Scientist: The target is a bacterial YdhG-like domain-containing protein: MTDESSPSSRIDAKLEALADWRGEALARVRKLIHAADPEVIETVKWAKPTNPSGVPTWEHAGIICTGEVYKAYVKLTFARGAALDDPAGLFNAGFGGGTRRAIDLREGDDLDAAAFKTLVAEAVALNVGKASGTSG

The starting design is a 64-residue minibinder: QEEELRREQAFYSFYADDMAAWLARNYPEAVYLVGKDLSQMSPAERRRFEALFDEFFLSQGAAQ

Backbone model:
Amino acid sequence: MTDESSPSSRIDAKLEALADWRGEALARVRKLIHAADPEVIETVKWAKPTNPSGVPTWEHAGIICTGEVYKAYVKLTFARGAALDDPAGLFNAGFGGGTRRAIDLREGDDLDAAAFKTLVAEAVALNVGKASGTSG
Amino acid sequence: QEEELRREQAFYSFYADDMAAWLARNYPEAVYLVGKDLSQMSPAERRRFEALFDEFFLSQGAAQ
Repeated sequence: MTDESSPSSRIDAKLEALADWRGEALARVRKLIHAADPEVIETVKWAKPTNPSGVPTWEHAGIICTGEVYKAYVKLTFARGAALDDPAGLFNAGFGGGTRRAIDLREGDDLDAAAFKTLVAEAVALNVGKASGTSG
Repeated sequence: QEEELRREQAFYSFYADDMAAWLARNYPEAVYLVGKDLSQMSPAERRRFEALFDEFFLSQGAAQ
């Protein structure tokens, strides 16, 4: 039985079903996100007949990033990535966007865990800063 | 170069239905951009599309 009321359970099932390097990569990314922000909310968005499991999405005061899975790569899209200081140069895609940036991971890519957690923490701080500014 | 364009096209194609619905409510004059190949957009169309997509994408987070 599918548990539609638990986004985390839907993500668990998606990762298990991938059964290849993409599932392993996204599972590692998921752990790093939660390590960087223990309060992050997991959700699943944009479920479609062609992708019924949807897109894993991590939120804290808005979207932090999404984890989209393609045949040959995994795309981590940071909704406000253009405003983040990425000294390690992790972003390698999404440069057409004014606010978003992305990390395209291919099989065998090595994601710098410390740098990635720093990006996540910066993204959270940006979202929180924008939300708290209205309460002022 | 061409691979990057292909990846961006796939990304936007995935969100096309959701973006079209959002544009119909917020910027109906721009709905025609959804589904158009990026290579066929003018520079002005590309800038407009990218800005609108960013606004759409940010709007998808839970803000309530």

How does it sit?

Colleague: None of these binders has been made or assayed, so structures and outcomes alike are predictions. On binder helix 1, F11 lies against target E68, K75, T77 and R100, while Y15 and D18 meet target W46. On helix 3, F57 and Q60 also contact W46, and D54 faces the target's G97 to R100 loop.

Scientist: What about R7K's replacement, R7->K, together with E8->R and D54->F?

Colleague: R7 touches target Y73 and pairs with D104, near R106; E8 has no stable partner. D54 hydrogen-bonds to the target's G98 and T99 backbone and forms a salt bridge with R100. This candidate ranks far lower and cannot be placed reliably. Losing the aspartate may be responsible, but the replacements aren't separated.

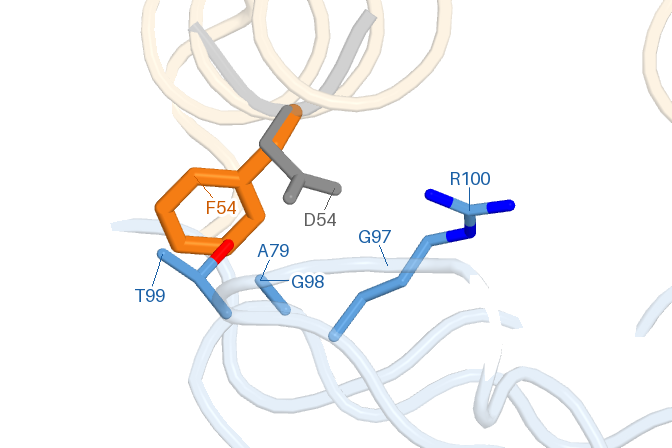
D54->F overlaid on the earlier pose, with the old side chain gray, the new one orange, and target A79 and G97 to R100 blue. Only one of the repeated predictions is pictured each time, with dashes for its possible hydrogen bonds; a bond that most other predictions lack is treated as absent in the text.

Scientist: And E8->H with D54->Y?

Colleague: Again the free E8 and loop-bound D54 change. The predicted effect is strongly negative, with no dependable placement. Tyrosine's hydroxyl apparently cannot stand in for a carboxylate.

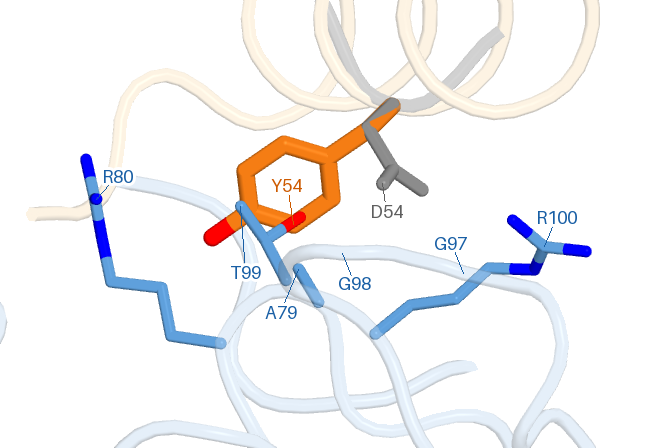
D54->Y overlaid on the earlier pose, beside target A79, R80 and G97 to R100.

Scientist: Suppose only that loop contact changes, through D54->W?

Colleague: It ranks far lower, and its position is uncertain. Replacing D54 alone is enough, probably because a bulky neutral ring cannot satisfy both backbone NH groups and arginine.

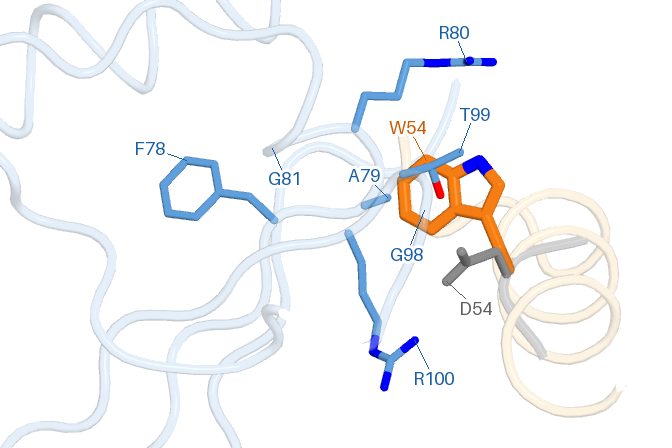
D54->W overlaid on the earlier pose, beside target F78 to G81 and G98 to R100.

Scientist: What do E50->Y and F53->Q do?

Colleague: In helix 3, E50 touches target G96 and pairs with R100, which F53 also contacts. The ranking is essentially unchanged. Y50 still meets G96 and Q53 hydrogen-bonds to R100, but binder Y12 and Y15 lose hydrogen bonds, so gains and losses may cancel. The start remains the incumbent.

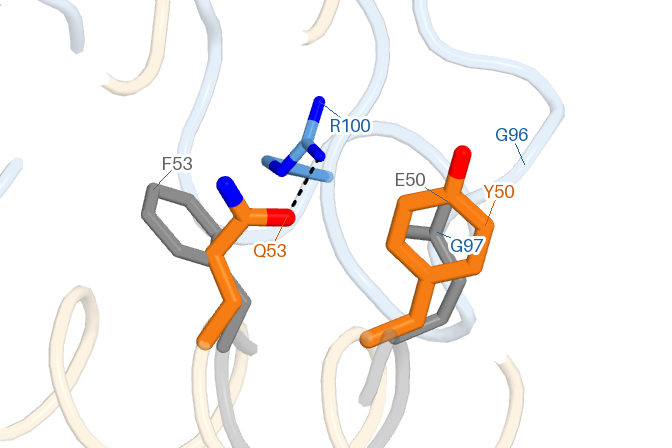
E50->Y and F53->Q beside target G96, G97 and R100.

Scientist: How about E8->Y, F57->L and A62->Q?

Colleague: E8 is free, F57 nestles among target W46, T66, T77 and A79, and A62's backbone hydrogen-bonds to target E59. The modelled interface deteriorates sharply, leaving no reliable arrangement. Leucine may underfill the ring's site, though that isn't isolated.

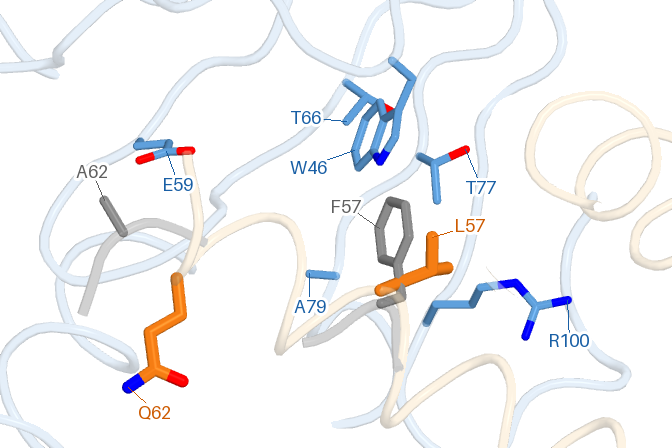
F57->L and A62->Q overlaid on the earlier pose, beside target W46, E59, T66, T77, A79 and R100.

Scientist: And E50->N, at the glutamate paired with target R100?

Colleague: It ranks higher and becomes the incumbent. N50 gives up the salt bridge and hydrogen-bonds to the target's G96 backbone. A short amide plausibly suits this glycine-rich loop's exposed main chain.

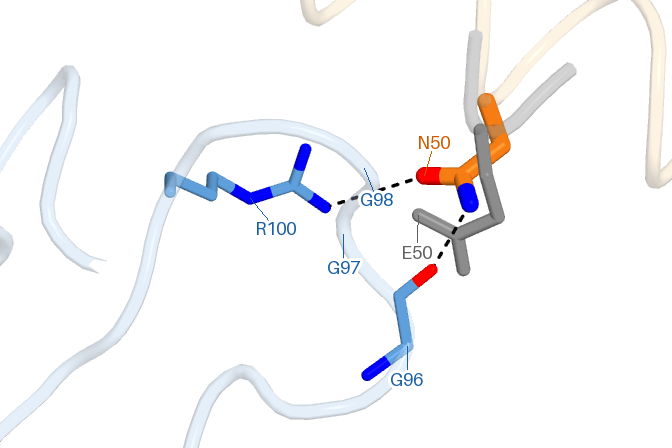
E50->N beside target G96, G97, G98 and R100.

Scientist: What happens with D17->N and D54->I?

Colleague: D17, in helix 1, grazes target K48, while D54 holds target G98 and R100. The modelled interaction gets much weaker, with no trustworthy placement. Isoleucine, like the aromatics, lacks the charge this loop seems to need.

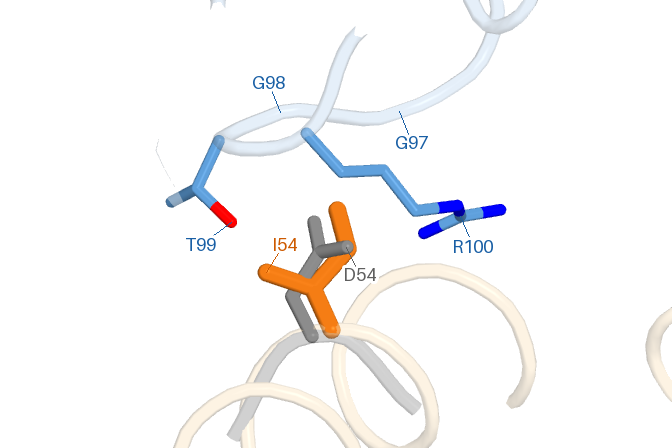
D54->I overlaid on the earlier pose, beside target G97 to R100.

Scientist: And F56->L?

Colleague: F56, in helix 3, only brushes target W46. The predicted effect is neutral, so the incumbent stays. Leucine brushes it too, suggesting neither contributes much, although contacts shift elsewhere.

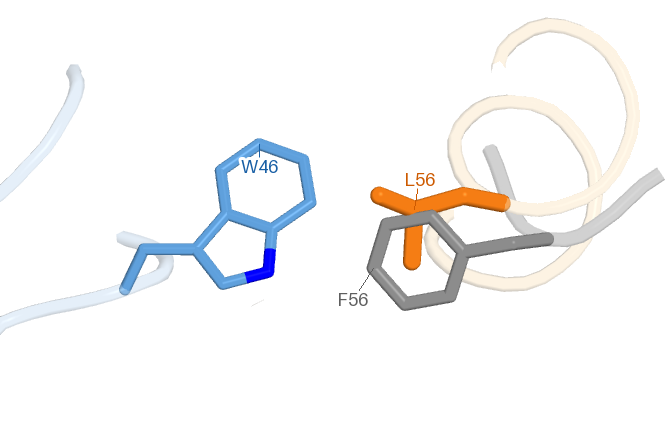
F56->L beside target W46.

Scientist: What about R6->E with F56->W?

Colleague: R6, in helix 1, has no lasting contact, and F56 has that glancing one. The modelled interface improves, and both are kept. E6 stays free, W56 rests against target W46, and binder D18 adds packing against target K48. The larger ring probably reaches better, but the charge reversal could contribute.

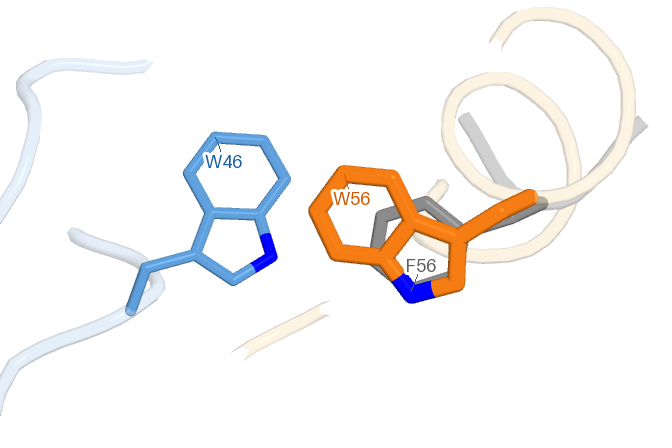
F56->W beside target W46.

Scientist: How does F14->W fare?

Colleague: F14, in helix 1, contacts target V55, E68 and Y70, and its backbone bonds to K48. The candidate ranks lower. W14 loses E68 and that bond, and binder D18 loses its K48 packing, so the extra bulk may displace the helix.

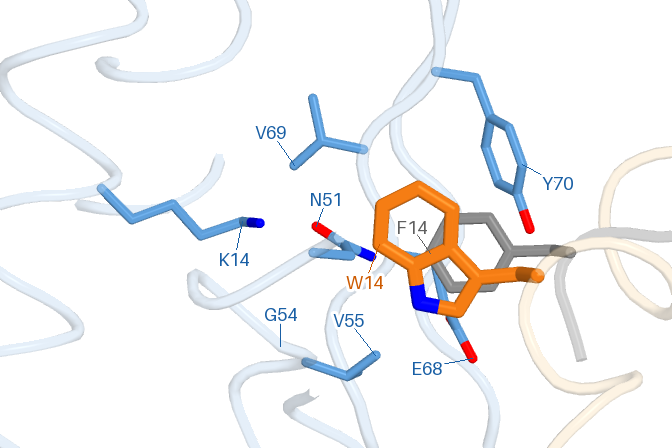
F14->W beside target N51, V55, E68 and Y70.

Scientist: And S13->E with A63->S?

Colleague: Neither S13 in helix 1 nor A63 in the tail has a steady partner. The ranking holds level, and neither is kept. E13 stays free and S63 merely skims target A61, presumably adding little.

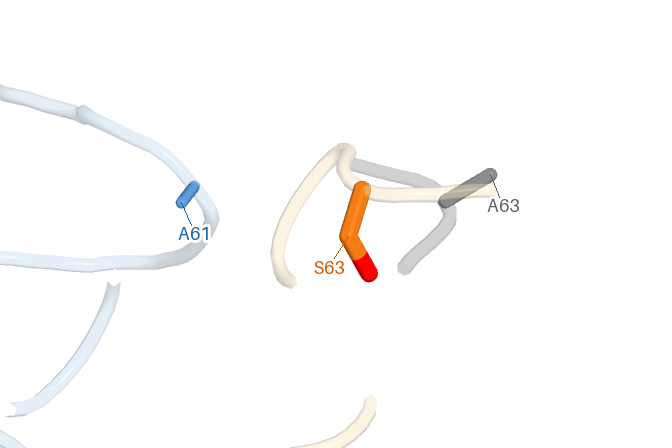
A63->S beside target A61.

Scientist: What about F14->T, P43->R and A62->S?

Colleague: F14 sits as before, P43 in helix 3 is off the interface, and A62 now just grazes target E59. The predicted effect is positive, making this the incumbent. T14 keeps only the backbone bond to target K48, R43 is free, and S62's backbone bonds to E59. Position 14 evidently can do without a ring, but no single replacement earns the credit.

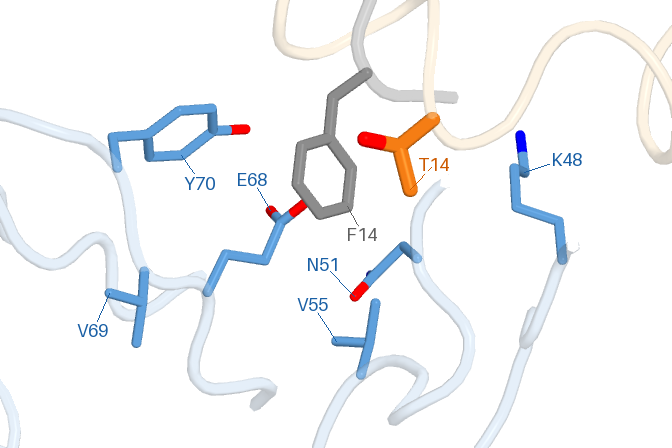
F14->T beside target K48, V55, E68 and Y70.

Scientist: And D54->Y with Q64->A?

Colleague: D54 still grips the target's G97 to R100 loop, while terminal Q64 lightly touches target A131. The candidate ranks far lower and has no reliable placement, consistent with the other D54 replacements.

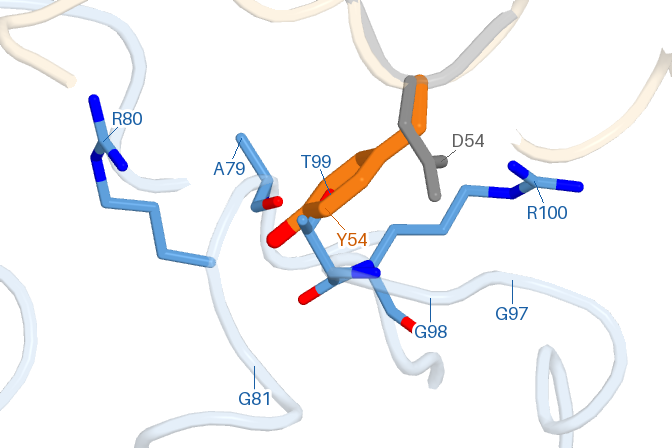
D54->Y overlaid on the earlier pose, beside target A79 to G81 and G97 to R100.

Scientist: What does L58->F do?

Colleague: L58, in helix 3, lies against target A79 and R80. The modelled interaction gets much weaker. Yet F58 keeps both and adds target T99, while binder R7 and F11 regain contacts. The contacts don't explain this result.

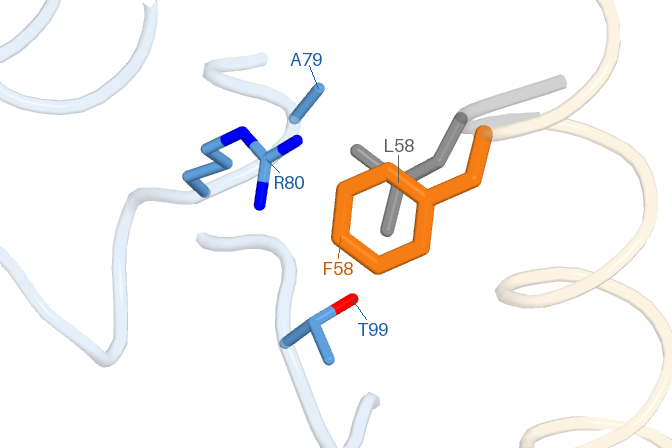
L58->F beside target A79, R80 and T99.

Scientist: How about Y12->Q, S13->E and A63->I?

Colleague: Y12, in helix 1, touches and hydrogen-bonds to target R100, S13 is free, and A63 skims target A61. The modelled interface improves, and all three carry forward. Q12 releases R100, E13 brushes target K48 and N51, and binder I63 rests on A61, bonding backbone to backbone with target G62. Binder E3 takes over target Y73 from R7 and pairs with target R106, while binder E6 reaches target Y70. Having glutamate rather than arginine near R106 may help.

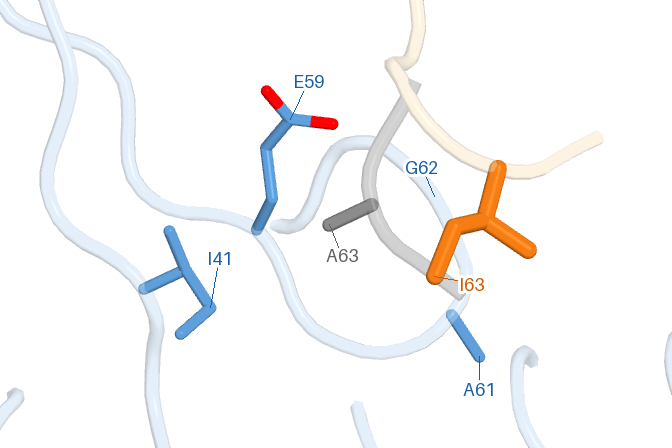
A63->I beside target I41, E59, A61 and G62.

Scientist: And L5->E, A10->E and I63->S?

Colleague: In helix 1, L5 is free and A10 touches target Y70; binder I63 holds target A61 and G62. The predicted effect is negative. S63 lets go, and binder E3 loses its partners. E10 bonds to target Y73 and K75 but approaches target D104, so repulsion or crowding may outweigh those bonds.

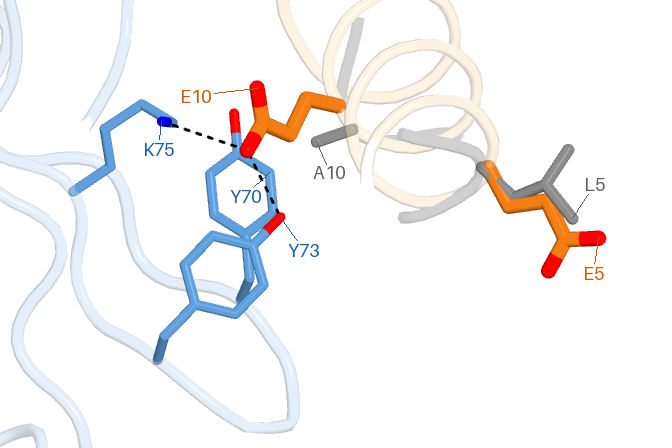
A10->E and L5->E with target Y70, Y73 and K75, the old binder overlaid on the new pose.

Scientist: What about I63->S alone, at that same tail contact?

Colleague: It ranks about the same, so isoleucine stays. S63 loses the contacts with target A61 and G62, which therefore seem dispensable. That points to L5->E or A10->E for the previous drop.

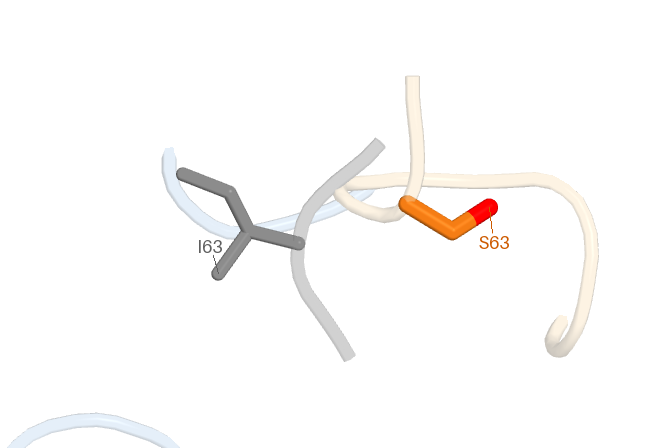
I63->S, with the old binder overlaid on the new pose.

Scientist: Which design is best overall?

Colleague: The incumbent, carrying R6->E, Y12->Q, S13->E, F14->T, P43->R, E50->N, F56->W, A62->S and A63->I. It ranks far higher than the start, with a confidently predicted interface: QEEELEREQAFQETYADDMAAWLARNYPEAVYLVGKDLSQMSRAERRRFNALFDEWFLSQGSIQ

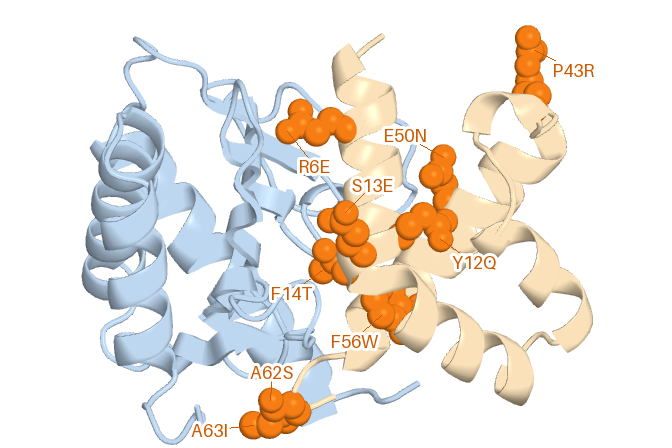
The final complex, with the target pale blue, the binder pale orange and side chains that differ from the start as orange spheres.

Scientist: So what does this target want?

Colleague: The predictions favor aspartate at binder position 54, meeting the target's G98 and T99 backbone and R100. They favor leucine at 58, against target A79 and R80, and asparagine over glutamate at 50. Target W46 is surrounded by binder Y15, D18, W56, F57 and Q60; aromatics at 56 and 57 look useful, though that evidence comes from combined replacements. Binder E3, E6, R7 and A10 cover the target's Y70 and Y73 patch, and S62 bonds to target K45 and E59.

The predictions disfavor aromatics or isoleucine at 54, phenylalanine at 58, tryptophan at 14, and possibly leucine at 57 or glutamate at 10. Extra contacts alone don't ensure stronger predicted binding.